# A nanobody against a DUF3240 protein from Marinicella

The target, a DUF3240 domain-containing protein or possibly one domain of it: MNDPQLLTIIIPLSMKNTLVDVLMAYQDISGFTMTKVAGFSRRHSQYNIKEQVAGYQNFFRIEVALSRVQVKPLLQHLCQFKDRFPLRYWLLPLTDTGVIDPDSDCQAMDQDLPQSEDHHITKDSN

The starting nanobody: QVQLVESGGGLVQVGGSLRLSCVVSGSISTLPMLGWYRQAPGKRREMVADITSDGNIRYAGSVKGRFTISRDNAKKTSYLQMNNVKPEDTGVYYCRLYFAQSYWGQGTQVTVSS

The site is helical. One stretch of the target supplies S14, M15, N17, T18, D21, V22 and A25, and another supplies H77, Q80, F81, D83 and R84. Numbering runs sequentially along each chain, without an antibody scheme.

All structures and binding effects here come from computation, not experiment. Each trial mutates the reference, the best design so far, and is compared with it. A mutation carries forward only when its variant becomes the reference.

## CDR2 and CDR1, from target R84 to T18

Is the N56D variant better, worse or the same as the reference? About the same, by prediction. In CDR2, N56 lies against target S14 and hydrogen-bonds to target R84. Aspartate keeps the S14 contact and a backbone hydrogen bond while forming a salt bridge with R84, and binder S53 gains hydrogen bonds to target T18. Binder D50 already pairs with R84, so another acid may add little.

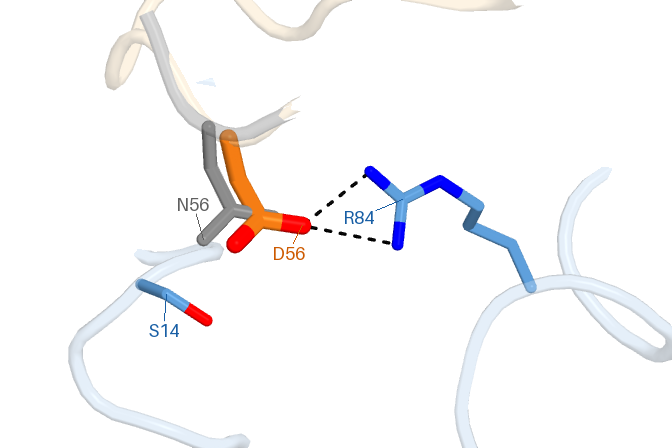
N56D beside target S14 and R84, with the old side chain gray, the new one orange and target residues blue. These views use one predicted model apiece and draw its polar contacts as dashes; the description keeps to bonds found in a majority of the models.

Is P32K a neutral change for binding? No, it is predicted to be highly detrimental. P32 in CDR1 nestles against target T18, D21 and V22, with a backbone hydrogen bond to T18. With lysine, the nanobody has no reliable modelled placement. A long, charged chain probably cannot replace the compact ring that fits here and stiffens the loop, even with acidic D21 nearby.

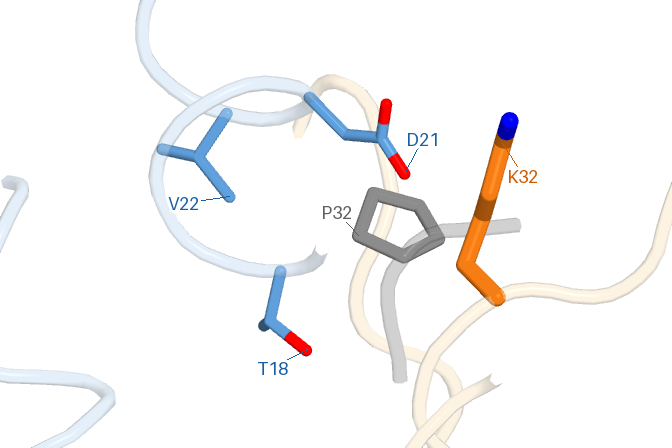
P32K with target T18, D21 and V22.

Would I57Y strengthen the nanobody's grip? No, predicted binding stays roughly where it was. Either side chain at this CDR2 position only grazes target R84. Elsewhere, binder M33 reaches target M15 and binder R58 bonds to the R84 backbone, while binder T30 and N56 give up contacts. The position seems too peripheral for an aromatic ring to matter.

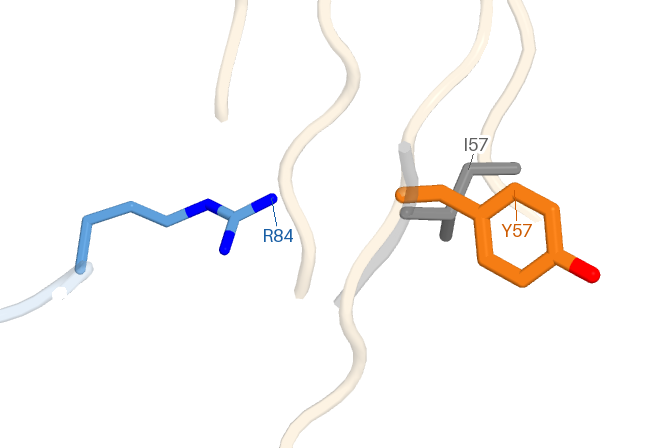
I57Y near target R84.

## The nonpolar contacts at target A25 and F81

Does F99T cost anything in binding? Yes, a great deal is predicted to be lost. F99 in CDR3 rests on target A25, and its backbone hydrogen-bonds to target Q80. The threonine variant yields no trustworthy pose. A small, polar side chain probably cannot cover the helix surface the way the phenyl ring does.

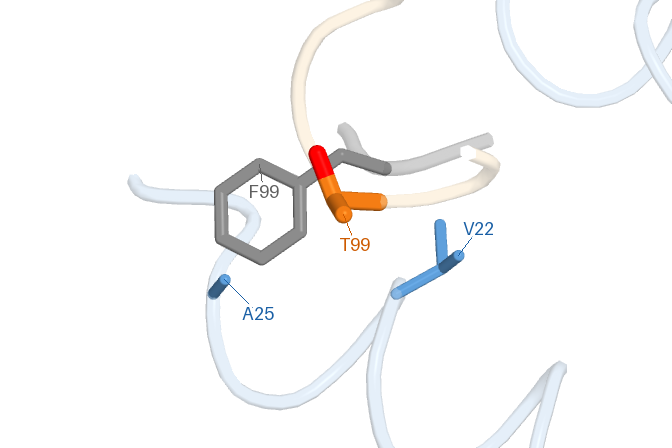
F99T with target V22 and A25.

Would I regret ordering T30I+M33L? Probably, since predicted binding gets worse. In CDR1, T30 touches target D21, while M33 lies against target F81 and R84. The variant's placement is too uncertain to show new contacts. Branched leucine may fit less well than flexible methionine, but this trial cannot separate the two mutations.

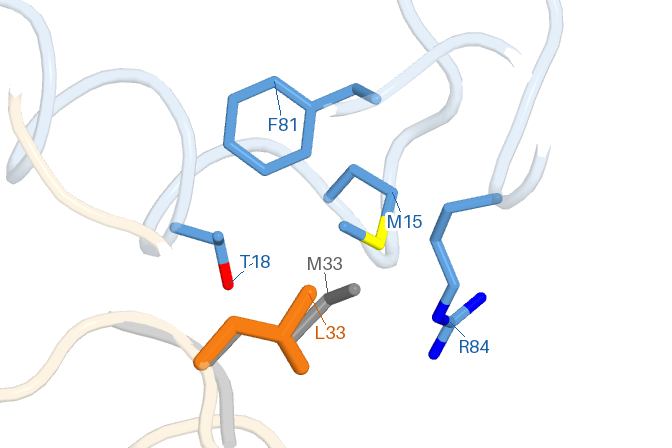
M33L with target M15, T18, F81 and R84.

Should I expect R58H+F99W to leave binding intact, or change it? Expect a large change for the worse. R58 in CDR2 hydrogen-bonds to the backbone of target D83 and lies against the like-charged target R84, while F99 covers target A25. No dependable pose emerges. Histidine has less reach than arginine and tryptophan needs more room than phenylalanine, so either could be responsible.

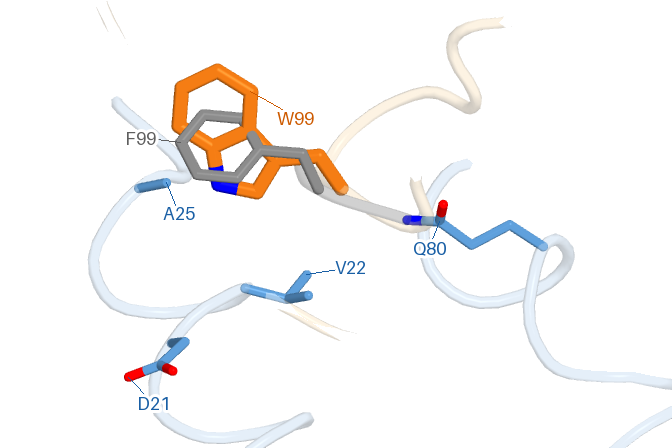
F99W with target D21, V22, A25 and Q80, the variant laid onto the earlier design's pose.

## Around CDR2, from target M15 to D83

How does T52L compare with the reference: better, worse or the same? Worse, in the prediction. T52 in CDR2 touches target M15, and leucine extends that contact to target S14 and R84. Binder S53 gains hydrogen bonds to target T18, but binder N56 loses its backbone bond to R84. Despite the wider contact, the extra bulk may nudge the loop into a poorer fit.

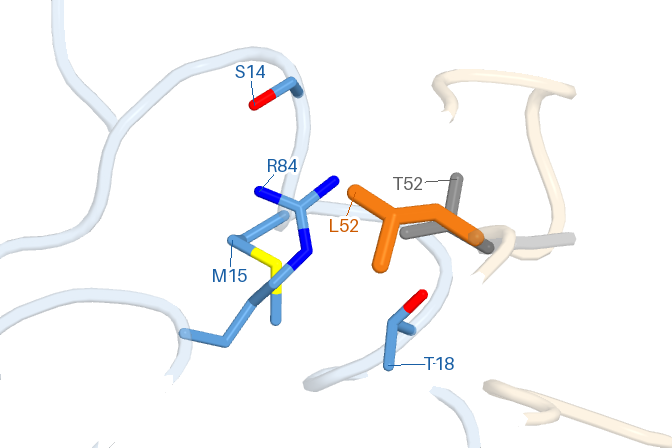
T52L among target S14, M15, T18 and R84.

Is S53G neutral as far as binding goes? No, it is predicted to be beneficial, and this variant becomes the reference. S53 in CDR2 only brushes target N17, T18 and D21, and glycine makes no lasting contact. Binder D54 loses its close fit against N17, and binder N56 loses its contact with target S14 and its backbone bond to target R84. The contacts do not explain the gain, though glycine may let the loop turn with less strain.

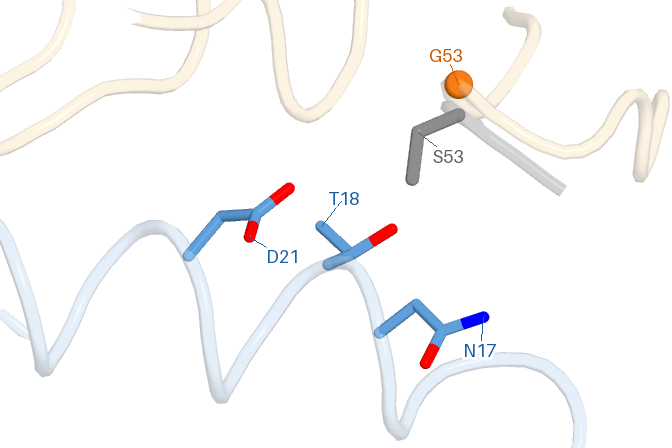
S53G near target N17, T18 and D21.

Would T52I+A100S tighten the grip on the target? No, it sharply weakens the predicted grip. T52 meets target M15, while A100 in CDR3 sits against target A25 and hydrogen-bonds through its backbone to target H77. The variant cannot be placed with confidence. Isoleucine may crowd position 52, as leucine seems to, but serine's share of the loss is unknown.

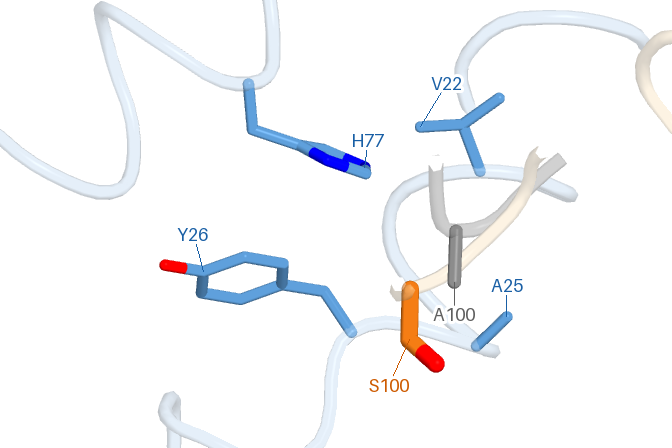
A100S with target V22, A25, Y26 and H77.

Does R58N cost us any binding? No, it gains predicted binding and joins S53G in the reference. Asparagine gives up arginine's hydrogen bond to the target D83 backbone but still lies against target R84, now without a competing positive charge. Relief of that repulsion plausibly helps. In the binder's framework, Y37 gains a hydrogen bond to D83 and M47 settles against it. Binder M33 also reaches target T18, while binder T52 loses its contact with target M15.

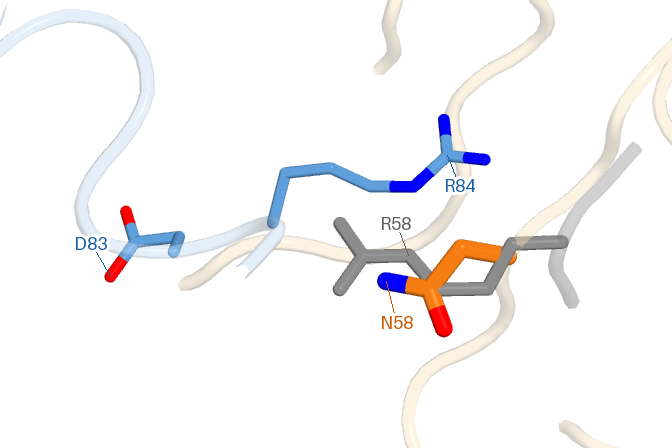
R58N beside target D83 and R84.

Is N56D something I'd regret ordering on this new reference? Not really, as predicted binding is about unchanged. Aspartate keeps the contact with target S14 and replaces the side-chain hydrogen bond to target R84 with a salt bridge and a backbone bond. Binder D54 also moves against target N17. The added charge brings no clear benefit in either background, so N56 stays.

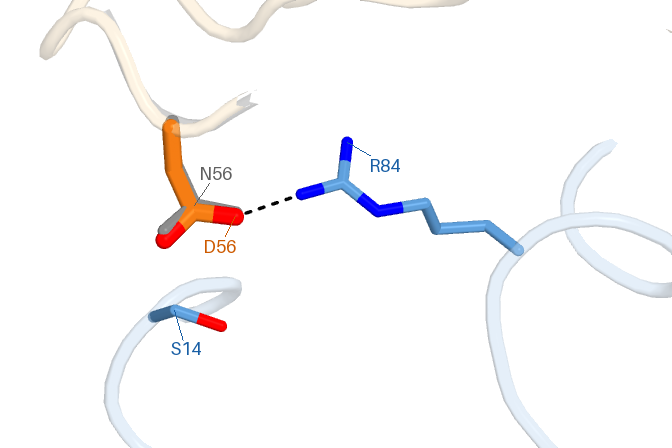
N56D in the updated reference, with target S14 and R84.

## CDR3 at target Q80, and its neighbors

Will R96Q+S102N leave binding intact, or change it? It changes predicted binding, much for the worse. Both CDR3 residues meet target Q80, R96 by lying against it and S102 through a hydrogen bond. The variant has no credible pose. Both replacements can still form hydrogen bonds, which suggests that reach, shape or charge matters at one or both positions.

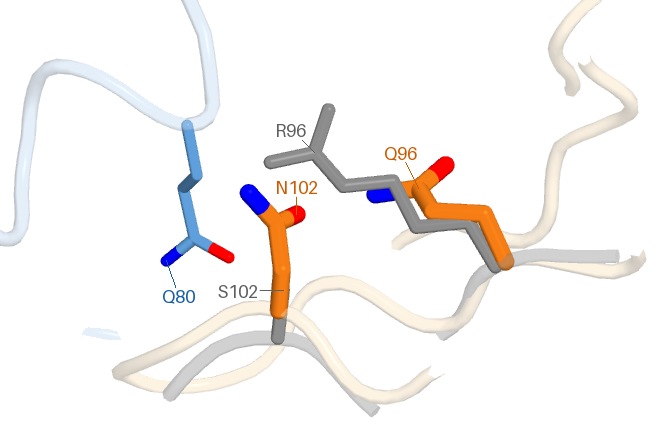
R96Q+S102N around target Q80, the variant laid onto the earlier design's pose.

Is N56V+Y98G better than the reference, worse or the same? Far worse, by prediction. N56 hydrogen-bonds to target R84 and touches target S14, while Y98 in CDR3 lies across target Q80 and F81. Valine has no polar group and glycine removes the whole ring, so either could undermine the interface. No reliable pose remains to show the new contacts.

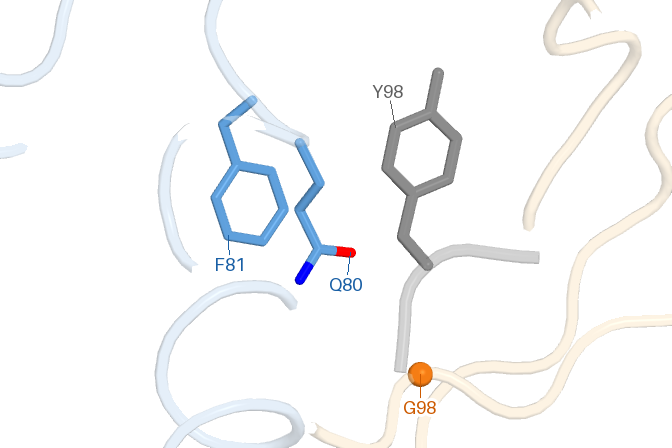
Y98G with target Q80 and F81.

Is P32Y+Q101T a neutral change? No, it is computed to be strongly detrimental. Tyrosine keeps contact with target D21 but loses proline's fit against target T18 and V22, along with the backbone hydrogen bond. Binder M47 also leaves target D83. Position 101 in CDR3 only skims target H77 and Q80 before and after. Together with P32K, this points to the loss of proline as the likelier cause.

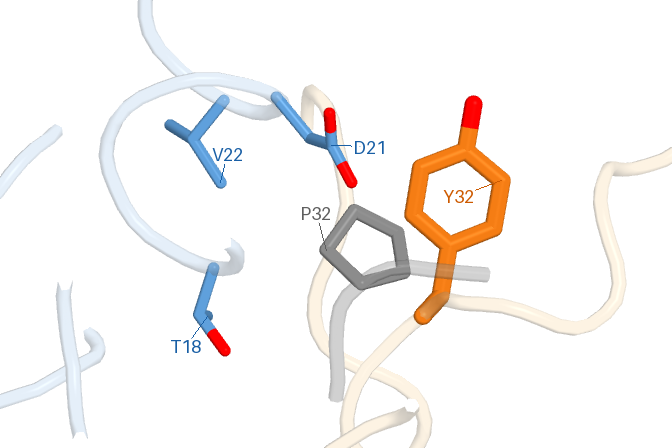
P32Y with target T18, D21 and V22.

## Along the helix from target N17 to A25

Would D54N strengthen the hold on the target? No, it is predicted to weaken it. D54 in CDR2 hydrogen-bonds to target N17, whereas asparagine makes only glancing contact. The two side chains are nearly the same size, so the likely difference is that a charged carboxylate accepts this bond better than a neutral amide.

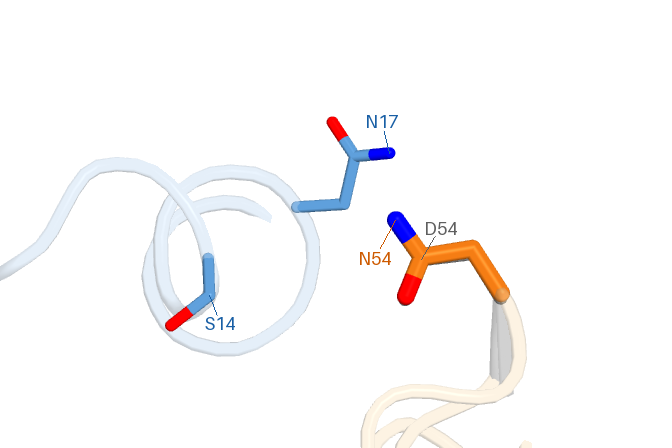
D54N near target S14 and N17.

Does T30I+A100T cost anything in binding? No, predicted binding improves, and both mutations enter the reference. T30 only grazes target D21 by now, and isoleucine makes fuller contact. T100 sits more loosely by target A25 and H77 than alanine does and loses the backbone hydrogen bond, while binder P32 eases away from target T18. The closer fit at position 30 may help, but neither mutation is tested alone. The result also casts suspicion on M33L in the earlier T30I pairing, although the background differs.

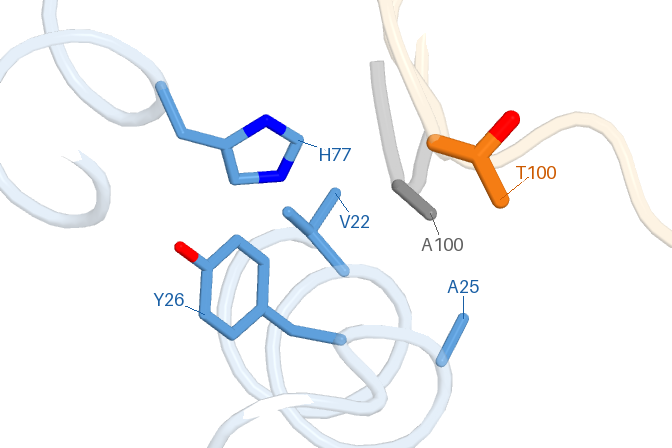
A100T with target V22, A25, Y26 and H77.

Would I regret ordering N58I+F99W? Probably, because predicted binding gets worse. Isoleucine still lies against target R84, and tryptophan keeps the contact with target A25 and the backbone hydrogen bond to target Q80. These unchanged contacts do not explain the loss. F99W appears in two losing variants, each time with a mutation at 58, so its own effect remains unresolved.

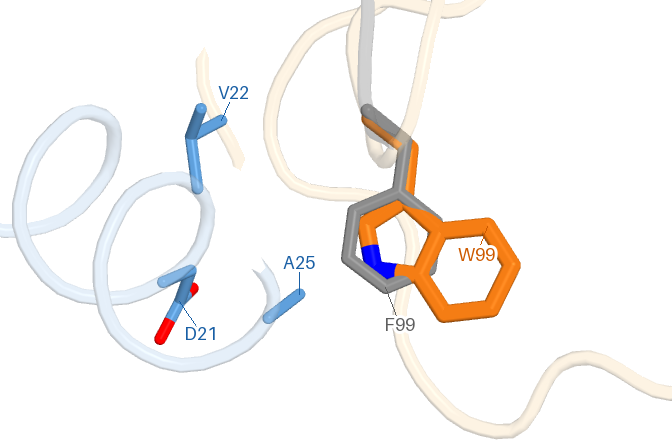
F99W with target D21, V22 and A25.

## The whole interface

The best design carries T30I+S53G+R58N+A100T. It has a confidently modelled interface and is predicted to bind far better than the starting nanobody.

Its sequence: QVQLVESGGGLVQVGGSLRLSCVVSGSISILPMLGWYRQAPGKRREMVADITGDGNINYAGSVKGRFTISRDNAKKTSYLQMNNVKPEDTGVYYCRLYFTQSYWGQGTQVTVSS

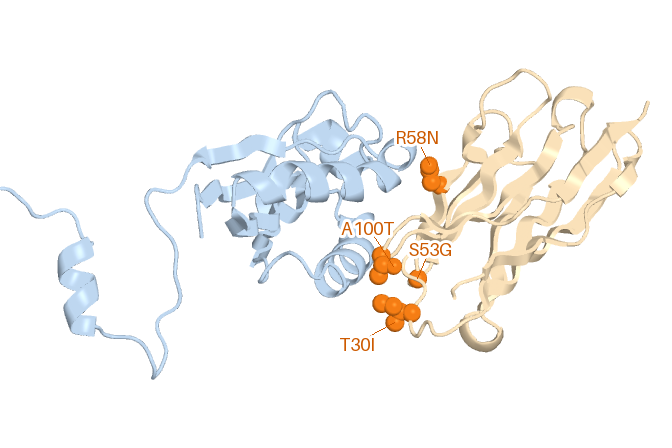
The final complex, with the target pale blue, the binder pale orange and side chains that differ from the start as orange spheres.

What does this target want from a binder? The predictions favor compact, rigid P32 against target D21 and V22, and the phenyl ring of F99 over target A25. Lysine at 32 and threonine at 99 each bring a large predicted loss. Paired mutations suggest, less firmly, keeping flexible M33 among target M15, T18, F81 and R84, aromatic Y98 on Q80 and F81, and R96 and S102 around Q80.

Near target R84, the predictions favor neutral, polar N58 over arginine. Binder D50 supplies a salt bridge throughout, and a further acid at 56 adds no clear benefit. Binder Y37 provides a hydrogen bond to target D83, while target N17 prefers aspartate to asparagine at binder position 54.

The predictions also favor glycine at 53 and, as a pair, I30 with T100. They argue against larger hydrophobic residues at 52 and for caution with tryptophan at 99. Added contacts alone are a poor guide here, since T52L touches more of the target and fares worse, while S53G touches less and fares better.